# Fitting a minibinder to the surface of RsfS

On one face of the ribosomal silencing factor RsfS from Spirochaetota, strands bearing tryptophan, phenylalanine and leucine lie beside a helical stretch with more aromatic side chains. Charged residues border this oily patch, and a 94-residue minibinder is modelled across it. Every structure and every verdict on binding here comes from computation, not experiment.

The target sequence: MILTGGIVKTEIHEQARGCAKALSDGKGLEISIIDLTELGSWTDFFVVAGATSITHMRGLLRNLEEHAHLQGIAALRRPQLQEDDEWCLVDYGDFVVHIMSQGARQFYDLESLWHEGQIERLAE

The starting binder: SEEEAEAAEDEGLEAEELAERLREASRALYDDPTEANRRRVRRLFLAALRELGYSEEVVERVRKRLPKPDGAAALMRGMSAEELLAFVRNVGNN

Structure prediction before any mutation:
């Protein structure tokens, strides 16, 4: 048995995957998980999901919040989502969830900031 | 005008200094979403683009796409200067 920082990483990774699954259940688009642990970044993972409309974003946020509540995962700050928002960020401390309109996702292209080997893409 | 005076304050700053100011402005917007705070984040973001060498054509294109920087600010408030400049470059290249 190899005991490294991987035990803590594995637990946080599974929390991020659970949130990604909740977004997938709500039909979030092109869901990916970005592993930041080798960079020493301010958080360990990003979860990124696309949404087709503000109504879809709200539904994804609701699914995410319900999943996190059931798992005992608390956001550091209550997310605010207004009618003209294109990007909803939910900060769980050890990982961050990004729910973005397709336009915002293309404009900011968060995934291109990191090496492809750091990116886990959920299947269709 | 106030906008011209604010832009003049950022002129000539190094990219790392602009990144630090952008991070601080982003935290302010995250804590208090006012139009003044949005304007400051947009101004600093565009100043960083210019310092990184992007043309005024690119800067103008980006300016038109930053009407509400609240999501980006929430992210940027936690970035290191290096990460923040990489993010600015990413936007400038799109």
């Amino acid at each position: 048995m190899i005991l490294t920082g991987g035990i803590v990483k594995t637990e946080i990774h599974e929390q991020a995957r659970g949130c990604a699954k909740a977004l997938s259940d709500g039909k979030g688009l092109e869901i990916s998980i970005i592993d930041l642990t080798e960079l020493g970044s301010w958080t360990d993972f990003f979860v990124v999901a696309g949404a087709t409309s503000i109504t879809h974003m709200r539904g994804l946020l609701r699914n995410l919040e319900e999943h996190a509540h059931l798992q005992g995962i608390a956001a550091l700050r209550r997310p605010q989502l207004q009618e003209d928002d294109e990007w909803c960020l939910v900060d769980y401390g050890d990982f961050v969830v990004h729910i973005m309109s397709q336009g915002a996702r293309q404009f900011y292209d968060l995934e291109s900031l990191w090496h492809e080997g750091q990116i886990e893409r959920l299947a269709e | 005008s106030e906008e011209e005076a604010e832009a003049a304050e950022d002129e000539g700053l190094e990219a790392e200094e602009l990144a630090e100011r952008l991070r601080e402005a982003s935290r302010a917007l995250y804590d208090d979403p006012t139009e003044a705070n949005r304007r400051r984040v947009r101004r600093l973001f565009l100043a960083a683009l210019r310092e990184l060498g992007y043309s005024e054509e690119v800067v103008e294109r980006v300016r038109k796409r930053l009407p509400k920087p609240d999501g980006a600010a929430a992210l940027m408030r936690g970035m290191s200067a290096e990460e923040l400049l990489a993010f600015v470059r990413n936007v400038g290249n799109n």

At the outset, binder A72, A74 and L75 lie on the target's strands, among F46, W87 and L89. Binder F87, N90 and V91 meet the target's stretch from F107 to L113. Each variant below mutates the running best, so mutation positions always belong to the binder.

## 1. Position 65

Is R to M at position 65 deleterious to binding? No, it is predicted to be neutral. The arginine, in the binder's fourth helix, rests against target F107, and methionine does the same. A long, flexible side chain seems able to supply this contact without a charge. The starting design remains the running best.

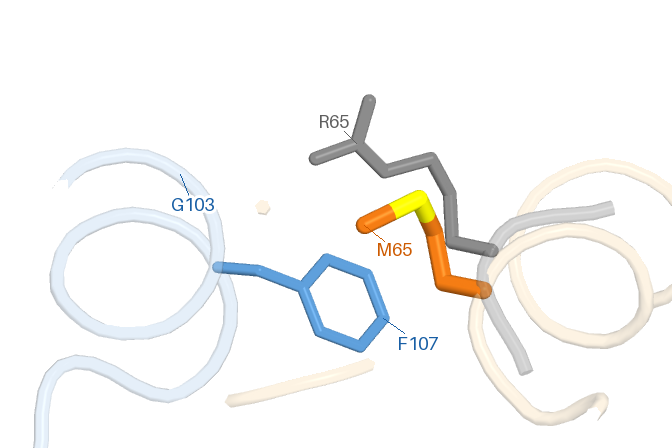
R to M at position 65, with the old side chain in gray, the new one in orange, and target G103 and F107 in blue. Only one of the repeated predictions is pictured each time, with dashes for its possible hydrogen bonds; the text follows the consensus of the predictions, so the two can differ.

## 2. Position 65 again

True or false: the variant with R to Y at position 65 binds about as well as the running best? True, in the model. Tyrosine keeps the contact with target F107, and binder P67 now meets target F107 and Y108. The added contact brings no clear benefit, so arginine stays.

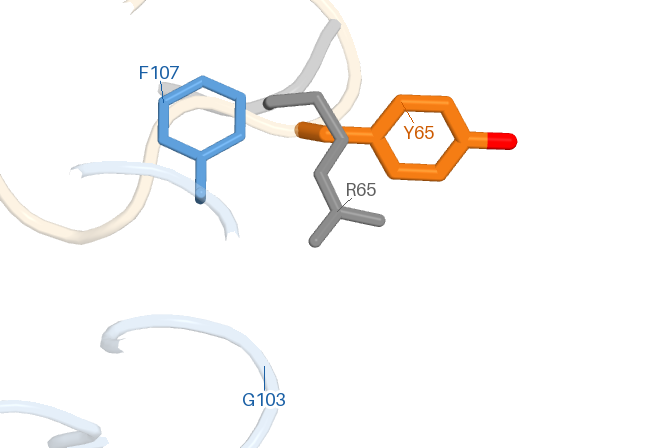
R to Y at position 65, beside target G103 and F107.

## 3. Positions 30, 66 and 72

Up, down or flat: where does binding go with Y to E at position 30, L to Y at position 66 and A to V at position 72? Predicted binding goes down.

Glutamate trades a backbone hydrogen bond to target R77 for packing and a salt bridge there. Loop position 66 switches from target Y108 to F107, while valine keeps target W87 and adds Y108. These plausible contacts don't explain the decline, and none of the mutations is kept.

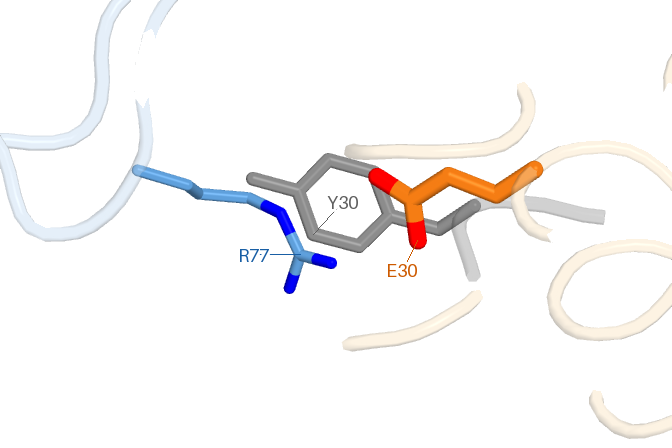
Y to E at position 30, next to target R77.

## 4. Position 90

Does N to Q at position 90 do anything to binding at all? Yes, it is predicted to strengthen it.

From the binder's sixth helix, both amides hydrogen-bond to target S112 and the backbone of target Y108 and D109. Glutamine gives up packing against target L113 in this model, while binder L75 gains target L110. The extra methylene may let the same bonds form with the binder seated more comfortably. This variant becomes the running best.

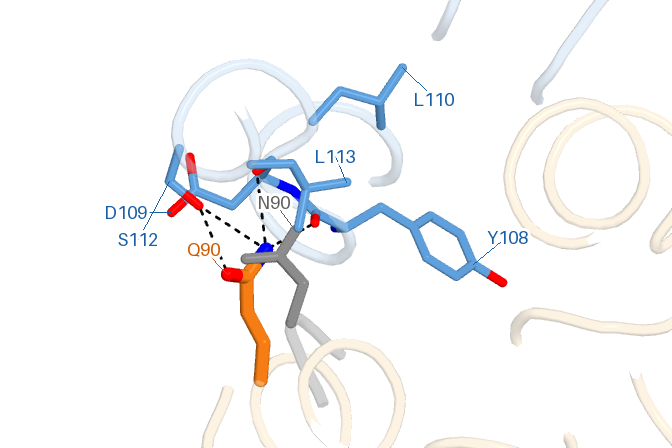
N to Q at position 90, among target Y108, D109, L110, S112 and L113.

## 5. Positions 31, 71 and 88

May I ask whether D to E at position 31, G to P at position 71 and V to I at position 88 are bad news for binding? No, together they are predicted to be good news.

Where glycine only grazes target W87 and H98, proline in the fifth helix sits against W87. Position 31 still just brushes target R77, and position 88 has no lasting contact. Binder Y30 shifts its packing from target W42, L89 and D91 to target R77, binder L75 reaches W42, and binder R77 recovers the starting design's salt bridge to D91.

A rigid proline ring against tryptophan is an appealing explanation, but this variant doesn't isolate it. All three mutations carry forward.

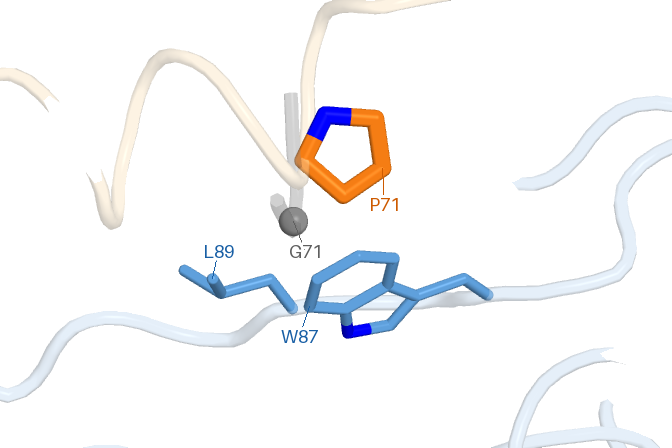
G to P at position 71, with target W87 and L89.

## 6. Positions 30, 78 and 94

Is it deleterious to combine Y to F at position 30, G to H at position 78 and N to P at position 94? No, the computed effect is neutral.

Phenylalanine keeps target R77 but lacks the hydroxyl to bond with target D91. Histidine leans on target W42, which glycine hardly reaches, and proline loses asparagine's hold on target F107. Gains and losses may cancel, or each may be small. The running best stands.

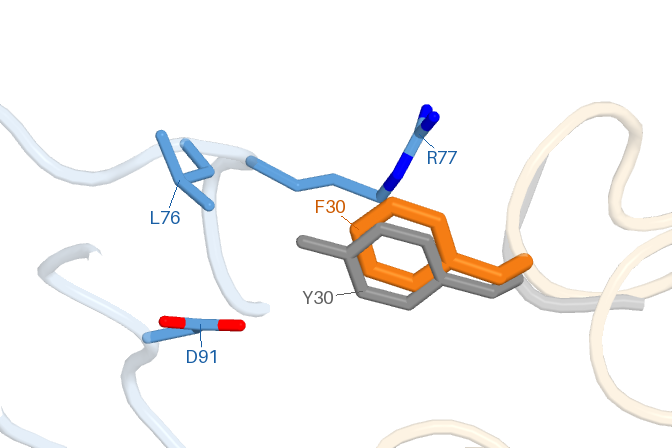
Y to F at position 30, near target L76, R77 and D91.

## 7. Position 81

The variant with A to K at position 81 and the running best bind about equally: true or false? False; the variant is predicted to bind far worse. The alanine, in the sixth helix, makes no consistent target contact, yet with lysine the binder cannot be placed reliably. The contacts offer no explanation, and the variant is dropped.

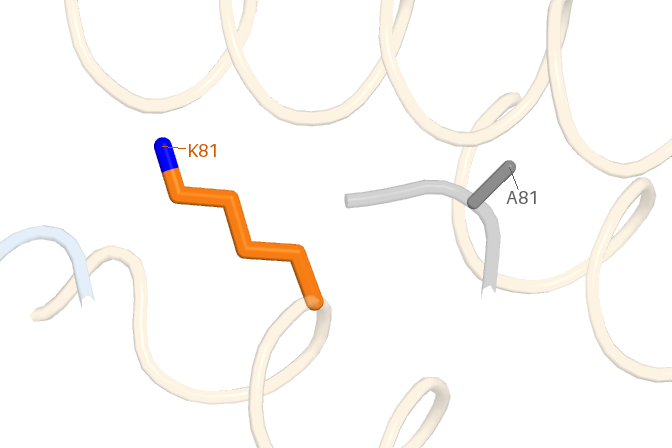
A to K at position 81, laid onto the earlier design's pose, with no target residue close enough to draw.

## 8. Positions 68 and 94

Is binding up, down or flat with K to S at position 68 and N to Q at position 94? Flat, by prediction.

Serine gives up lysine's salt bridge to target D85. Glutamine still touches target F107 but loses the hydrogen bond to its backbone, and binder L75 leaves target W42. Both polar links from the binder's loops look dispensable here. The running best is unchanged.

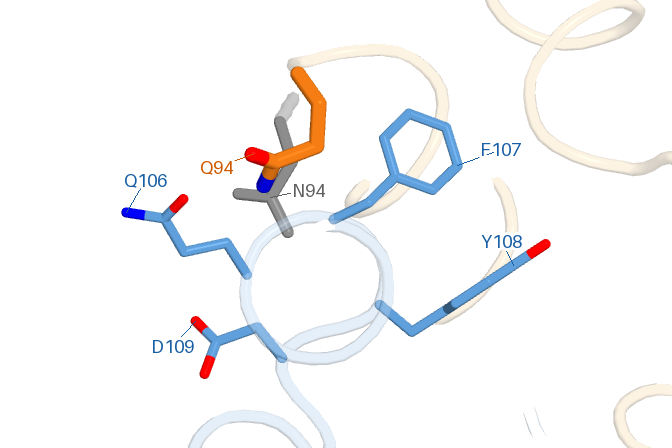
N to Q at position 94, alongside target Q106, F107, Y108 and D109.

## 9. Back to position 65

Does R to H at position 65 do anything to binding? Not really; it is modelled as neutral. Histidine keeps the packing against target F107 and a backbone hydrogen bond to target Y108, but drops the salt bridge arginine now makes with target E86. Again the charge appears optional, though arginine is retained.

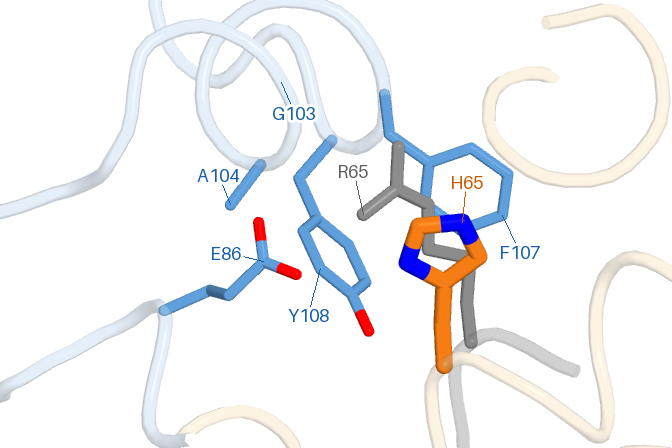
R to H at position 65, with target E86, F107 and Y108 among its neighbours.

## 10. Positions 87 and 90

Might F to M at position 87 and Q to E at position 90 be bad news for binding? Yes, the prediction is very bad news, and no dependable pose emerges.

In the running best, F87 lies against target Y108 and L113, and binder Q90 bonds to the target's backbone. Methionine lacks the flat ring, while charged glutamate cannot donate hydrogen bonds and would sit near acidic target D109. Either could be responsible, and both are discarded.

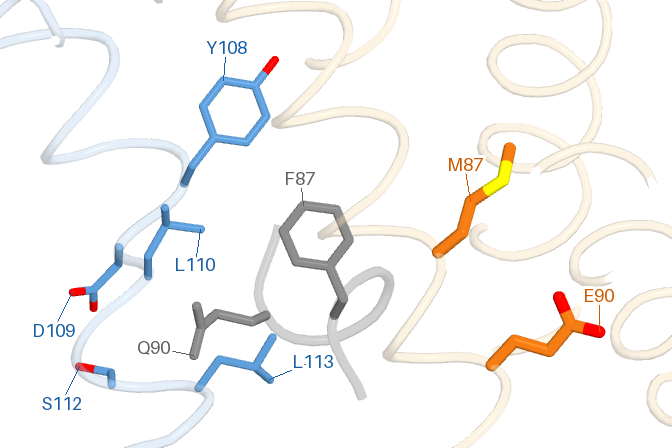
Q to E at position 90 and F to M at position 87, laid onto the earlier pose by target Y108, D109, S112 and L113.

## 11. Positions 31, 75 and 94

Are E to N at position 31, L to E at position 75 and N to Q at position 94 deleterious together? Yes, severely so in the prediction, which finds no convincing placement.

Binder L75 nestles among target W42, F46, W87 and W114, where burying a charge should be costly. That makes it the likeliest cause, since binder E31 only skims target R77 and glutamine at position 94 is tolerated in variant 8. Nothing carries forward.

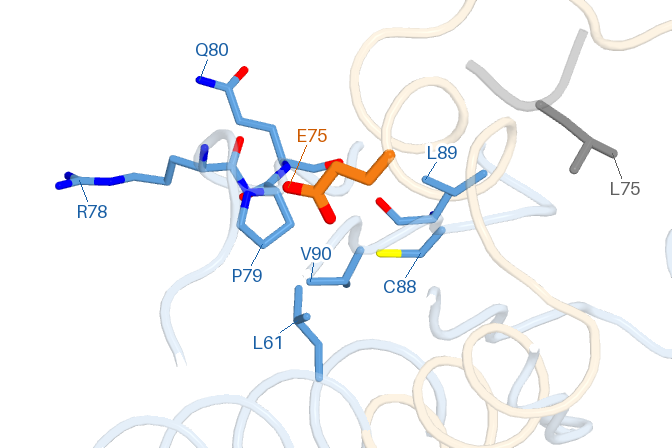
L to E at position 75, laid onto the earlier pose, with target residues including L61, P79, C88 and L89.

## 12. Position 14

True or false: E to S at position 14 leaves binding about equal to the running best? True, as computed. Neither residue at this loop position holds on to the target. Elsewhere, binder Q90 gains packing against target D109, while binder L75 and M79 lose target W42 and W114 respectively. The variant is not adopted.

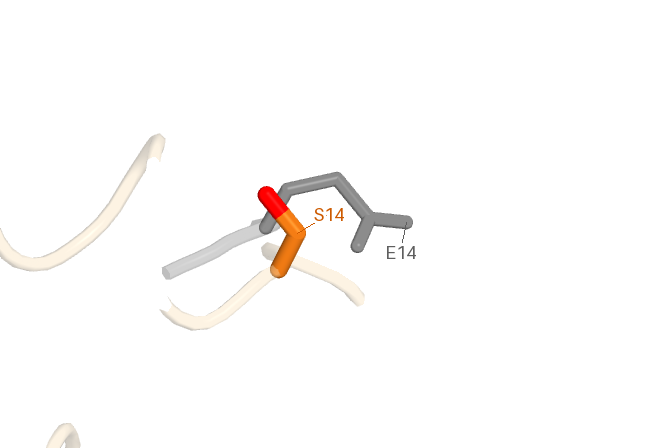
E to S at position 14, with no target residue near enough to show.

## 13. Positions 74, 77 and 86

Up, down or flat: what follows from A to R at position 74, R to E at position 77 and A to L at position 86? Predicted binding goes far down, and the pose becomes uncertain.

Binder A74 fits against target L89, where arginine may be too bulky. Binder R77 pairs with target D91, which glutamate would tend to repel. Binder A86 only grazes target L113. The blame cannot be divided, and all three are left behind.

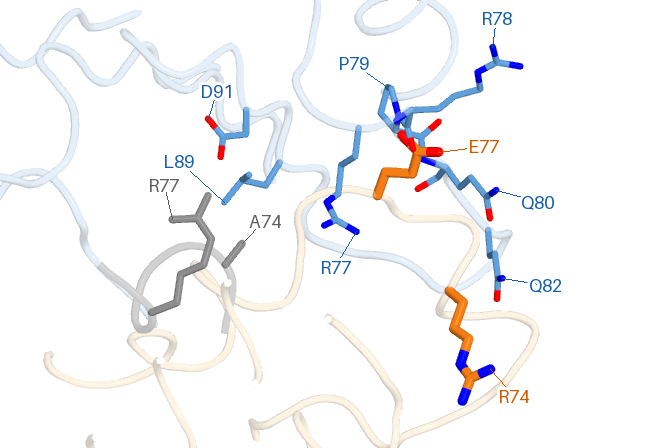
A to R at position 74 and R to E at position 77, laid onto the earlier pose near target residues including Q80, L89 and D91.

## 14. Position 91

Does V to Y at position 91 make any difference to binding? Yes, it is predicted to weaken it. Tyrosine touches target F107 and Y108 just as valine does, but binder V62 loses F107 and binder F87 loses Y108. The larger ring probably crowds its neighbours off their partners. Valine stays.

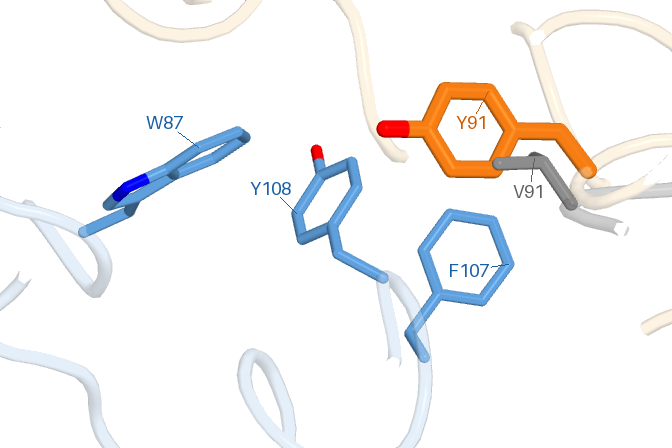
V to Y at position 91, with target W87, F107 and Y108.

## 15. Position 31

If you don't mind my asking, is E to D at position 31 bad news for binding? No, it is predicted to be neither good nor bad.

Aspartate forms a salt bridge with target R77, which glutamate scarcely meets, and binder Q90 gains packing against target D109. Because this undoes part of variant 5, that earlier gain more likely comes from position 71, position 88 or both. Glutamate remains.

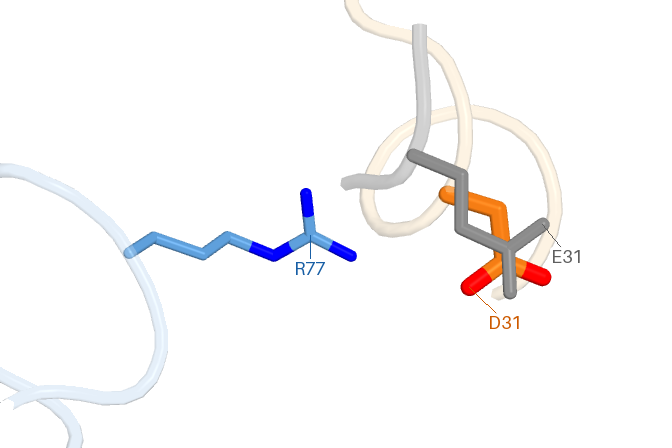
E to D at position 31, beside target R77.

## 16. Position 94

Is N to H at position 94 deleterious? No, it is neutral in the model. The binder's last residue stays against target F107 but moves its hydrogen bond from that residue's backbone to the backbone of target Q106. Binder L75 loses target W42. The chain end seems accommodating, and the running best holds.

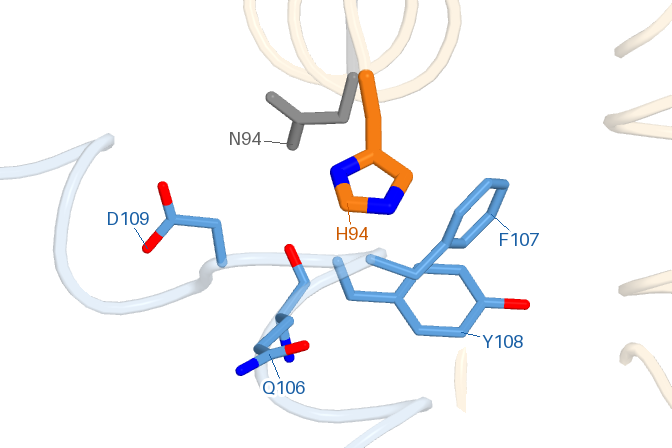
N to H at position 94, near target Q106, F107, Y108 and D109.

## 17. Positions 30, 68 and 79

True or false: a variant with Y to F at position 30, K to L at position 68 and M to N at position 79 matches the running best? False; its predicted binding is far worse.

Phenylalanine keeps only the backbone bond to target R77, and leucine touches target D85 without a salt bridge. Asparagine hardly reaches target W114, where methionine rests. The binder shifts, and its L75 leaves target W42.

Variants 6 and 8 tolerate the same phenylalanine and the loss of the lysine, so suspicion falls on the polar asparagine, although the leucine or the combination could matter. The variant is dropped.

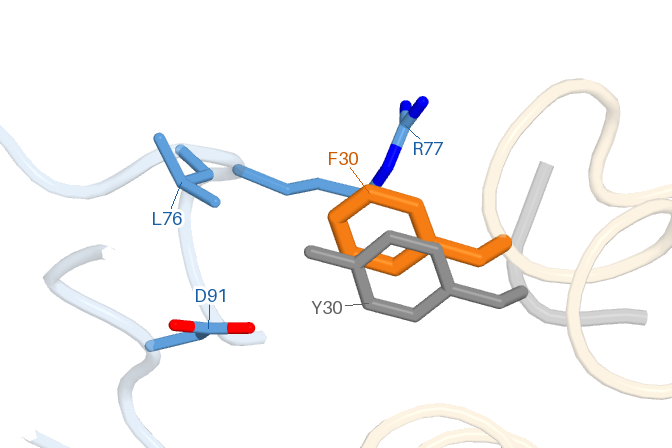
Y to F at position 30, with target L76, R77 and D91.

## 18. Positions 14 and 81

Does binding go up, down or stay flat with E to S at position 14 and A to K at position 81? Up, according to the prediction.

Neither position has a stable target contact before or after, and binder L75 and M79 lose target W42 and W114. Alone, the serine is predicted to be neutral and the lysine very harmful, and the contacts don't explain why the pair helps. Both join the running best.

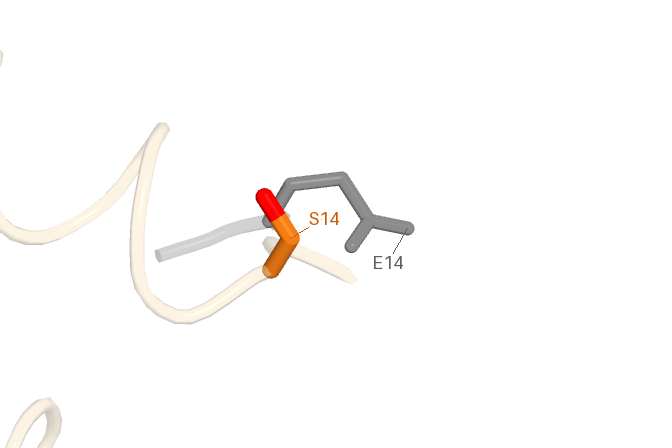
E to S at position 14, with no target residue within drawing range.

## What the predictions favor

Variant 18 is the overall best, with a confidently modelled interface and far better predicted binding than the start. Its new residues are S14, E31, P71, K81, I88 and Q90.

The final binder: SEEEAEAAEDEGLSAEELAERLREASRALYEDPTEANRRRVRRLFLAALRELGYSEEVVERVRKRLPKPDPAAALMRGMSKEELLAFIRQVGNN

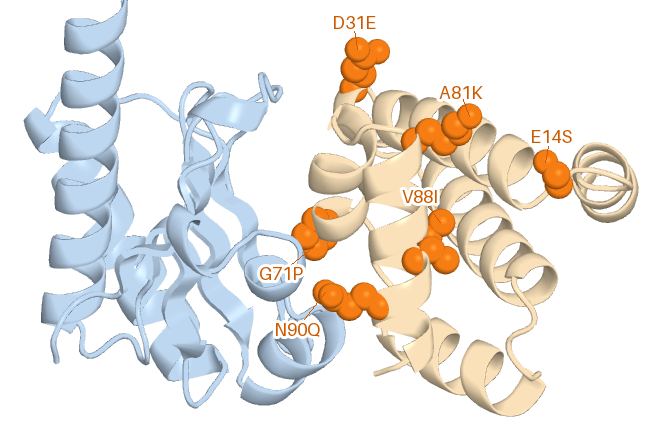
The final complex, with the target in pale blue, the binder in pale orange and side chains that differ from the start as orange spheres.

The predictions favor an interface carried by the binder's fifth and sixth helices. On the fifth, compact P71, A72 and A74 cover target W87 and L89, hydrophobic L75 sits against target F46 and W87, and positive R77 pairs with target D91. On the sixth, aromatic F87 and small V91 cover target F107, Y108 and L113. Position 90 favors a neutral amide that bonds to the target's backbone, and glutamine there is the only mutation predicted to help on its own.

Binder positions 31, 65 and 94 are more permissive, and adding or removing a peripheral salt bridge often changes little. The predictions argue against a bulky ring at position 91. Less directly, because these mutations come in groups, they discourage acids at positions 75, 77 and 90, a large charged residue at 74, a short polar one at 79 and loss of the ring at 87. Mutations away from the interface are best judged in combination, since their predicted effect can reverse with the rest of the sequence.